Interviewer: How does a small helical binder cover exposed hydrophobic side chains when acidic residues lie right beside them? That is the problem at this site on a FAS1 domain-containing protein from Photobacterium.

The target sequence is: MNHILRIFNRSLVVFALCFTGQALAEHHEASEVEKNLVQVAASNDDFQTLVMAIKAAELVGTLEGKGPFTVLAPTDDAFAKLPEGTLAELLEPDNKEKLQAVLTYHVLPGAISSEEVAKLKLPETVQGGTVAIETDDEGKVTINGASVITADIPASNGVIHVIDTVLIPE

The starting minibinder is: SLEEERRKDTFKRLEIDLLIFLFGEKDDEESKKKLKRTLKELKKYRNIDPEAFNRLKKVMKKFLEKLGKEPYKEVFKILFLN

This is the structural model for those sequences.
């Protein structure tokens, strides 16, 4: 009895996932606006370093998950501001956990619009640490001193805000 | 001070370009030409900034050991063994 029930339960889960996945995939093929966070980042030449880092950290599957997530996406120019050798060192195979910590420090749980971000002060990141959000009188938002240069880029599983500096957990 | 900061910035951008190529999926002729230019400029740093160049060598050695032979092996030969 237990072996038969386990087989049926596994089969039911597999069938449900397959049907759900097929329907969603067909719907998404009809809309380019339905790209997930990783696909949106990969379609923009300004995020080549970020996409490389996500792949090296093996976080593609995580960031393609249901979320929703808010990604604070540094540009390639932002990565170039890092101290000499810092990025190469983070990409070393032995530093994968450090790379994951840096990348998940750029992720907030939930799809948080730029208007909502401006009201936050110390939101907690997926990494676990907080970031300090400041908004000036002109409405310019900084996150740990990094300036938000483009906001509210939509993705199917969240939103992207572009920043000009890499966020480093303490 | 200004020239030193410019050289450090240039090295960092060359290093990023190399890393993007090594982790990238493109194998077209334009990407290969850009890689050749990047490697040629990086080789100058053997003399200009030996400390930065040696740090890159250590990192590339680890990439070669962990991530396989090609193209990391060819890049390593061009930068560090010629």
């Amino acid at each position: 009895m237990n072996h038969i029930l386990r087989i049926f339960n596994r089969s039911l889960v597999v069938f449900a996932l397959c049907f759900t996945g097929q329907a969603l995939a067909e719907h998404h093929e009809a809309s380019e606006v339905e790209k997930n966070l990783v696909q949106v980042a990969a379609s923009n030449d300004d995020f080549q370093t970020l996409v490389m880092a996500i792949k090296a950290a093996e976080l593609v599957g995580t960031l393609e998950g249901k979320g929703p997530f808010t990604v604070l996406a540094p540009t390639d120019d932002a990565f170039a501001k890092l101290p000499e050798g810092t990025l190469a060192e983070l990409l070393e195979p032995d530093n994968k956990e450090k790379l994951q910590a840096v990348l998940t420090y750029h992720v907030l749980p939930g799809a948080i619009s730029s208007e909502e971000v401006a009201k936050l002060k110390l939101p907690e990141t997926v990494q676990g640490g907080t970031v300090a959000i400041e908004t000036d009188d002109e409405g310019k938002v900084t996150i740990n001193g990094a300036s938000v240069i483009t906001a509210d880029i939509p993705a199917s599983n969240g939103v992207i805000h572009v920043i000009d500096t890499v966020l480093i957990p303490e | 001070s200004l020239e030193e900061e410019r050289r450090k910035d240039t090295f960092k951008r060359l290093e990023i370009d190399l890393l993007i190529f090594l982790f990238g999926e493109k194998d077209d002729e334009e990407s290969k030409k850009k890689l050749k230019r990047t490697l040629k400029e990086l080789k100058k740093y053997r003399n200009i900034d030996p400390e930065a160049f040696n740090r890159l060598k250590k990192v590339m050695k680890k990439f070669l050991e962990k991530l396989g032979k090609e193209p990391y092996k060819e890049v390593f030969k061009i930068l560090f063994l010629n």

Designer: All structures and effects here come from prediction, and real binding may differ. The binder presents its first and third helices to the target. Each step changes the parent sequence, meaning the best binder so far.

Interviewer: Take L19F. In the first helix, binder L19 rests against target M52, L87, A88 and L91. Does predicted binding go down?

Designer: No, it goes up, and F19 joins the parent sequence. The ring keeps M52, A88 and L91 but gives up L87, while binder I16 gains target T49 and binder E15 loses A88. A broader side chain probably covers this hydrophobic patch better.

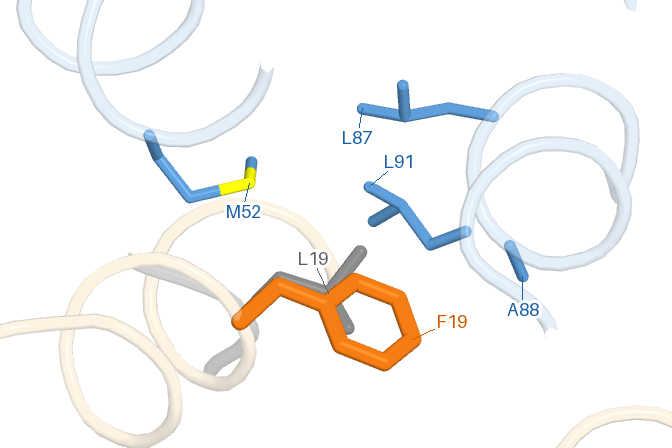
L19F beside target M52, L87, A88 and L91, with the old side chain gray, the new one orange and target residues blue. These views use one predicted model apiece and draw its polar contacts as dashes; the description keeps to bonds found in a majority of the models.

Interviewer: In the third helix, F63 lies against target L91 and P93. Is F63Y predicted to be a stronger binder?

Designer: No, weaker, so F63 stays. Tyrosine keeps both contacts and hydrogen-bonds to the L91 backbone, but binder I16 loses target F79 and A80, and F19 loses A88. Accommodating the hydroxyl may shift the first helix.

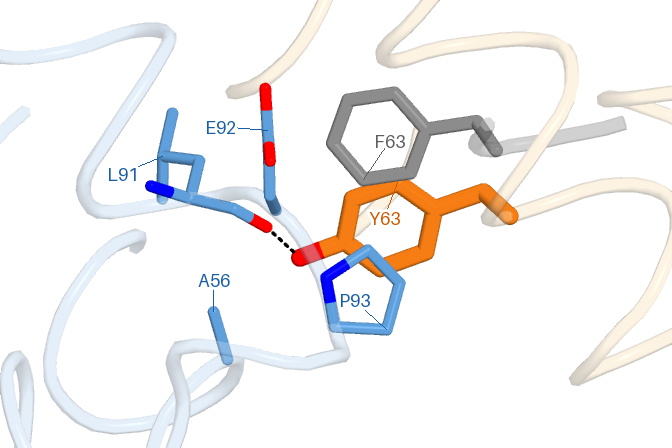
F63Y with target A56, L91, E92 and P93.

Interviewer: K57, also in the third helix, has no lasting target contact. Is K57Y good or bad for modelled binding?

Designer: Neither, really. It holds steady, and K57 stays. Tyrosine makes no lasting contact either, which likely explains the indifference.

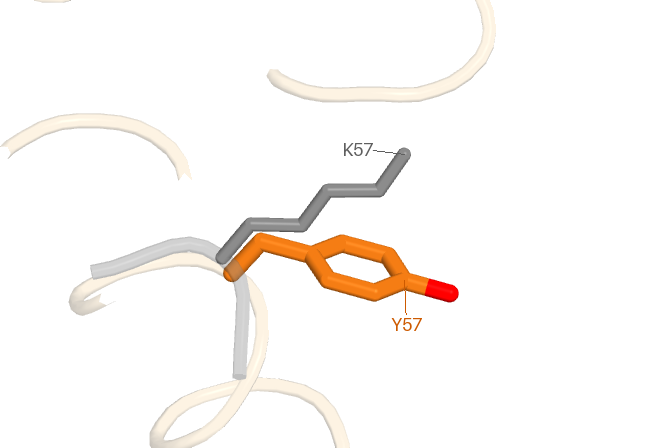
K57Y, with no target residue near enough to draw.

Interviewer: Consider D9E/F23Y/V59A. Binder D9 grazes target A80, F23 covers M52, A56 and L91, and V59 meets A88 and E92. Is predicted binding enhanced?

Designer: No, greatly diminished, and all three are dropped. The model cannot place the binder reliably. A hydroxyl against hydrophobic surface or the loss of valine's bulk could be responsible, but the changes cannot be separated.

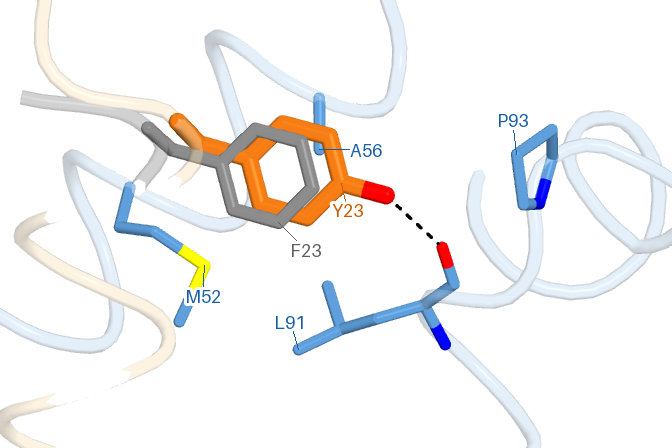
F23Y with target M52, A56, L91 and P93.

Interviewer: Back to F63, over target L91 and P93. In the model, does F63M tighten or loosen the complex?

Designer: It tightens it, and M63 is carried forward. Methionine keeps both contacts, and binder R55 gains target G85. A flexible nonpolar chain may fit here more easily than either rigid ring.

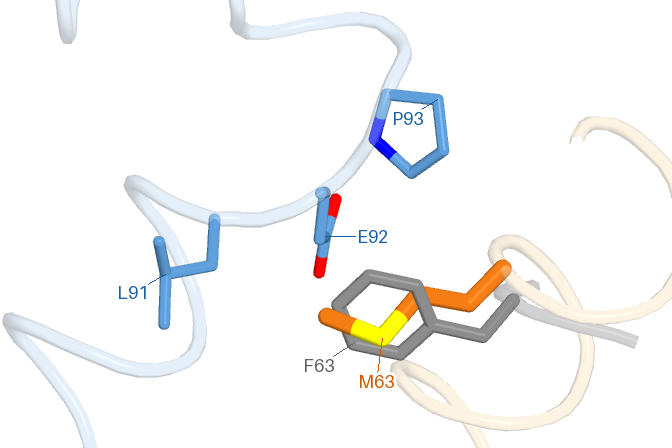
F63M with target L91, E92 and P93.

Interviewer: V75, in the binder's fourth helix, has no consistent contact with the target. Would one expect V75I to bind less well?

Designer: No, comparable binding is expected, so V75 remains. Isoleucine also stays off the interface, where an extra methyl group presumably matters little.

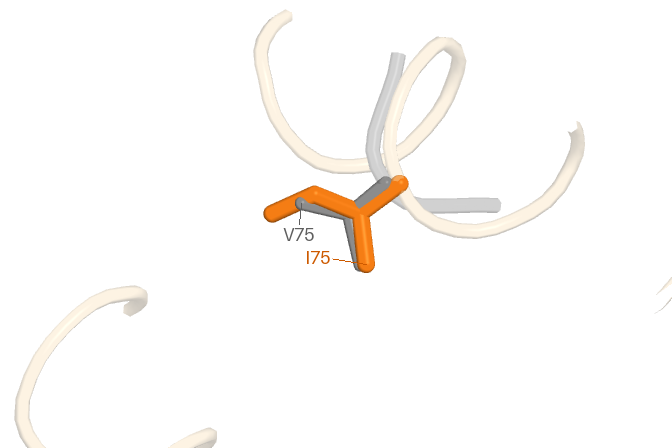
V75I, with no target residue within drawing range.

Interviewer: Binder I20 sits against target Q48, T49 and M52. Does I20N lower predicted binding?

Designer: Yes, sharply, and I20 stays. Asparagine retains only Q48. Its polar amide is probably a poor substitute for branched hydrocarbon against methionine and threonine's methyl group.

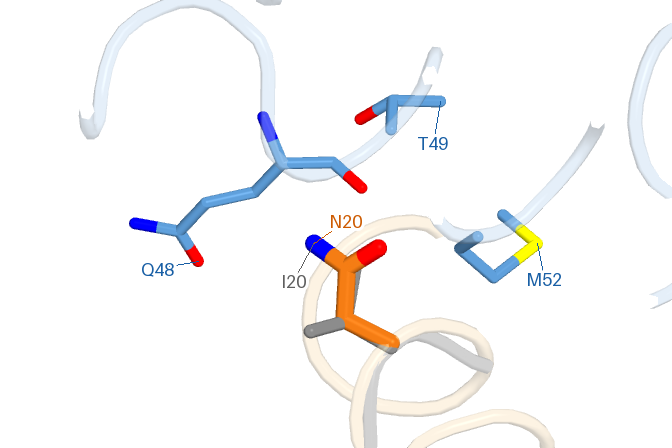
I20N with target Q48, T49 and M52.

Interviewer: Now K8N/I16W/M63R. Binder K8 touches target E84, I16 touches T49 and L87, and M63 touches L91 and P93. Is this a stronger binder in the model?

Designer: No, far weaker, so none is kept. No dependable arrangement of the complex emerges. Tryptophan may crowd its space, or arginine may bring charge onto hydrophobic surface, but neither can be singled out.

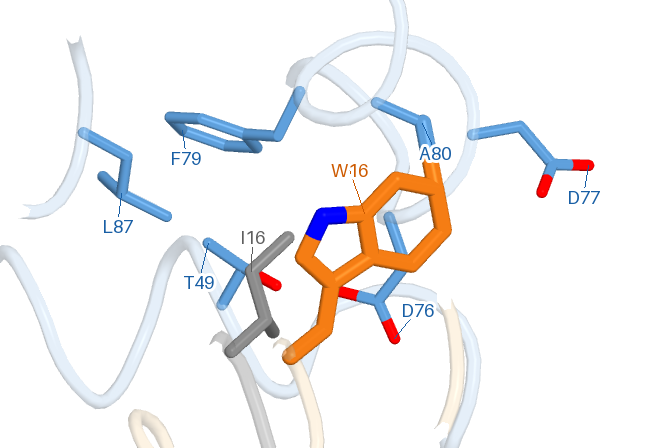
I16W with target T49, D76, D77, F79, A80 and L87.

Interviewer: The binder's A52, in the third helix, just brushes target E84. Is A52L good or bad for predicted binding?

Designer: Bad; it drops, and alanine stays. Leucine presses against E84, and binder D49 no longer lies near that like charge, which ought to help. Perhaps extra bulk beside the carboxylate costs more than that relief gains.

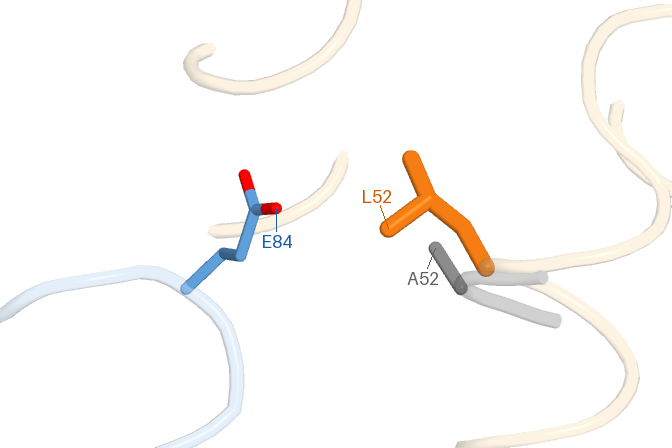
A52L with target E84.

Interviewer: F11, in the first helix, only skims target E84. Does F11L enhance computed binding?

Designer: No, it falls steeply, so F11 is retained. Leucine still skims E84, but binder R55 loses its packing against target E84 and G85. The ring may support the arrangement that positions R55.

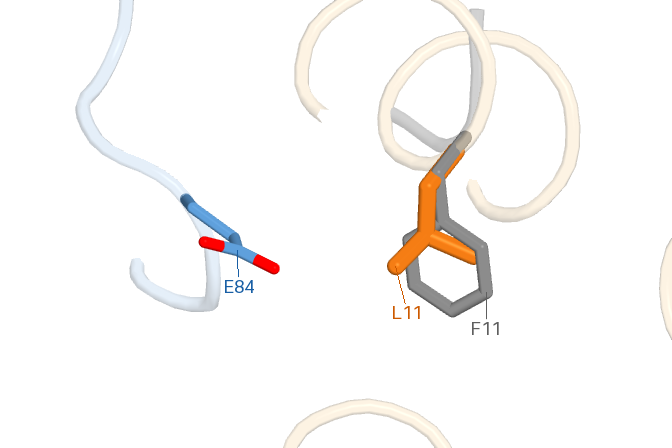
F11L with target E84.

Interviewer: What about R13I/E15V/V59L? Binder R13 forms a salt bridge with target D77 and touches A80, E15 grazes A88, and V59 meets A88 and E92. Does the modelled complex tighten or loosen?

Designer: It loosens greatly, and the parent sequence stands. The binder's position becomes uncertain. Removing two charges while enlarging an interface side chain leaves several possible causes.

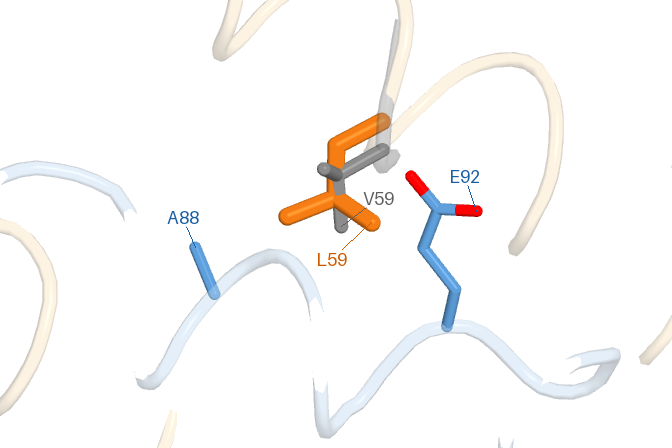
V59L with target A88 and E92.

Interviewer: In I20T/G24Y/K62A, binder I20 contacts target Q48, T49 and M52, G24 lightly touches K55, and K62 has a salt bridge with E92. Would one expect weaker binding?

Designer: Yes, much weaker binding is expected, and the set is discarded. The model finds no convincing placement. Losing isoleucine echoes I20N, but tyrosine's bulk or the removal of lysine's charge could matter as much.

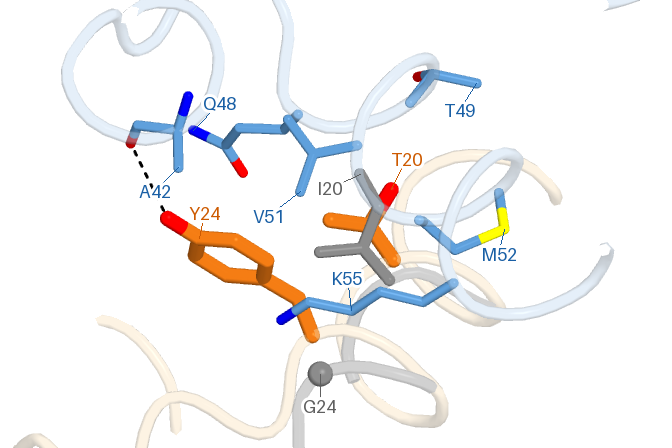
I20T and G24Y with target A42, Q48, T49, V51, M52 and K55.

Interviewer: Return to F11, with its faint contact to target E84. Does F11M bring predicted binding down?

Designer: Yes, though less than leucine does, and F11 stays. Methionine has no lasting target contact, and binder R55 again loses its packing against E84. Both replacements suggest that the ring helps indirectly.

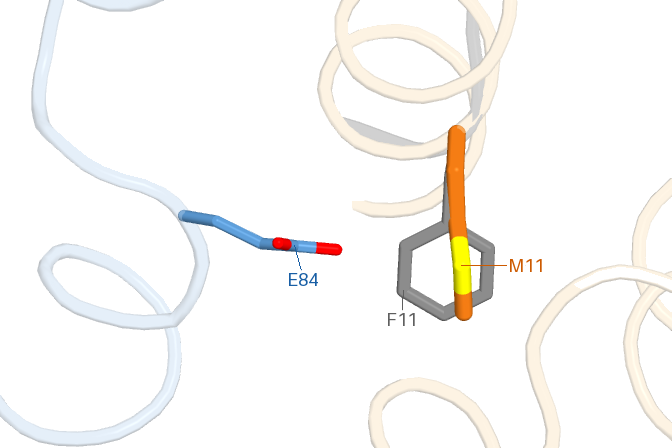
F11M with target E84.

Interviewer: And A52H, where the binder's alanine brushes target E84? Is that predicted to bind more strongly?

Designer: No, more weakly, so alanine remains. Histidine touches E84 and hydrogen-bonds to it, but binder R55 loses both its packing and its salt bridge there, probably a poor trade. With A52L, this suggests little room for a larger side chain.

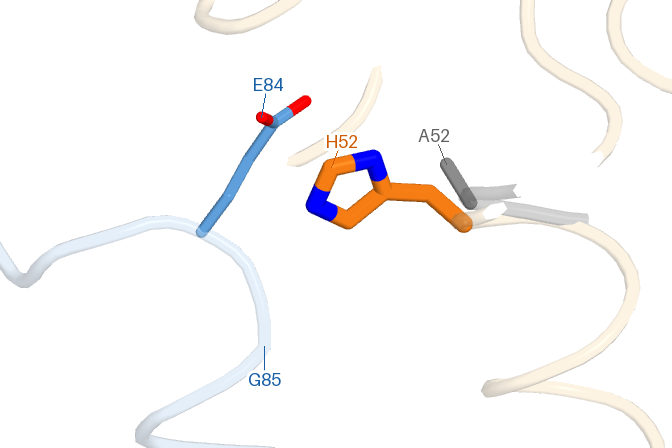
A52H with target E84 and G85.

Interviewer: Take D9E/I16R/Y72I. Binder D9 grazes target A80, I16 meets T49 and L87, and Y72, in the fourth helix, has no lasting target contact. Good or bad for predicted affinity?

Designer: Good; it rises, and all three enter the parent sequence. E9 still grazes A80, R16 keeps only T49, and I72 stays off the interface. Binder R13 loses A80 and its salt bridge with target D77. These contacts do not explain the gain, and no single change can take the credit.

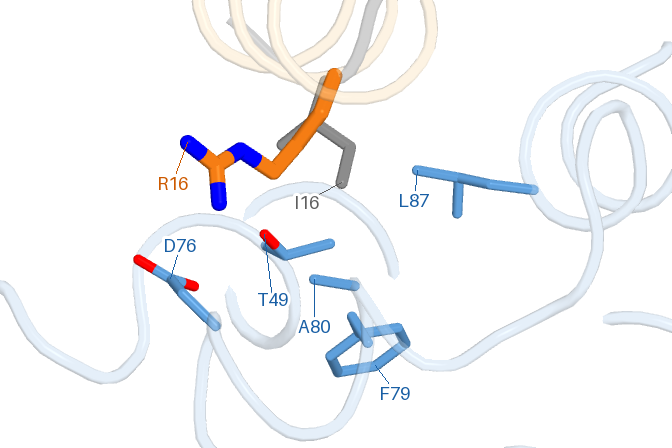
I16R with target T49, D76, F79, A80 and L87.

Interviewer: K8, in the first helix, now only brushes target E84. Is modelled binding enhanced by K8G?

Designer: No, it is essentially unaltered, and K8 stays. Glycine is also in marginal contact with E84, so the lysine side chain seems to contribute little.

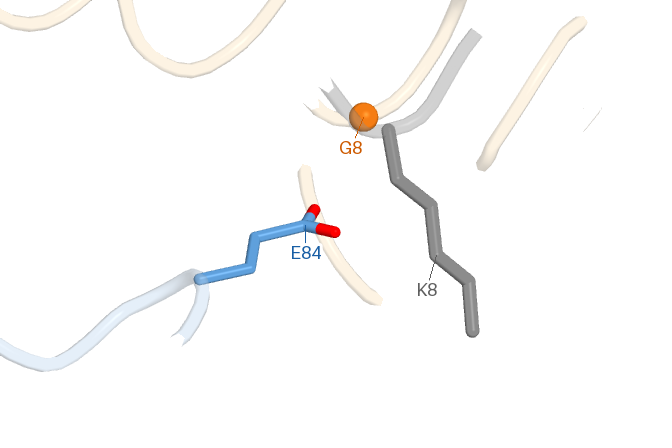
K8G with target E84.

Interviewer: Which design comes out best overall?

Designer: The one carrying D9E/I16R/L19F/F63M/Y72I. It is predicted to bind far better than the starting design, and its interface is modelled with confidence.

Its sequence is: SLEEERRKETFKRLERDLFIFLFGEKDDEESKKKLKRTLKELKKYRNIDPEAFNRLKKVMKKMLEKLGKEPIKEVFKILFLN

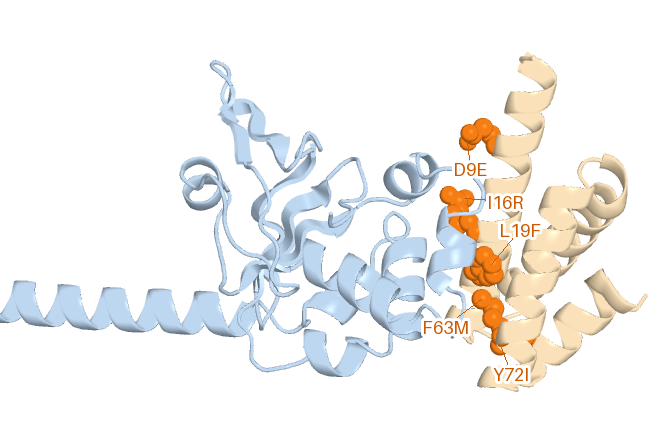
The final complex, with the target pale blue, the binder pale orange and side chains that differ from the start as orange spheres.

Interviewer: So what does this target want from a binder?

Designer: The predictions favor a hydrophobic center: phenylalanine at binder position 19 over target M52, A88 and L91, isoleucine at 20 against Q48 and M52, and methionine at 63 against L91 and P93. Binder F23 and V59 extend that surface, though neither is changed alone.

Positive side chains line the edge. Binder R55, K62 and K66 pair with target E84, E92 and D94 respectively, and K12 hydrogen-bonds to the backbone of target A80 and L82. Their value is inferred from contacts, since none is tested by itself.

The predictions also favor keeping phenylalanine at binder position 11 and alanine at 52, despite their slight contacts. They argue against a polar amide at 20, tyrosine at 63, and changes that pull binder R55 away from target E84, even when a new hydrogen bond forms in exchange.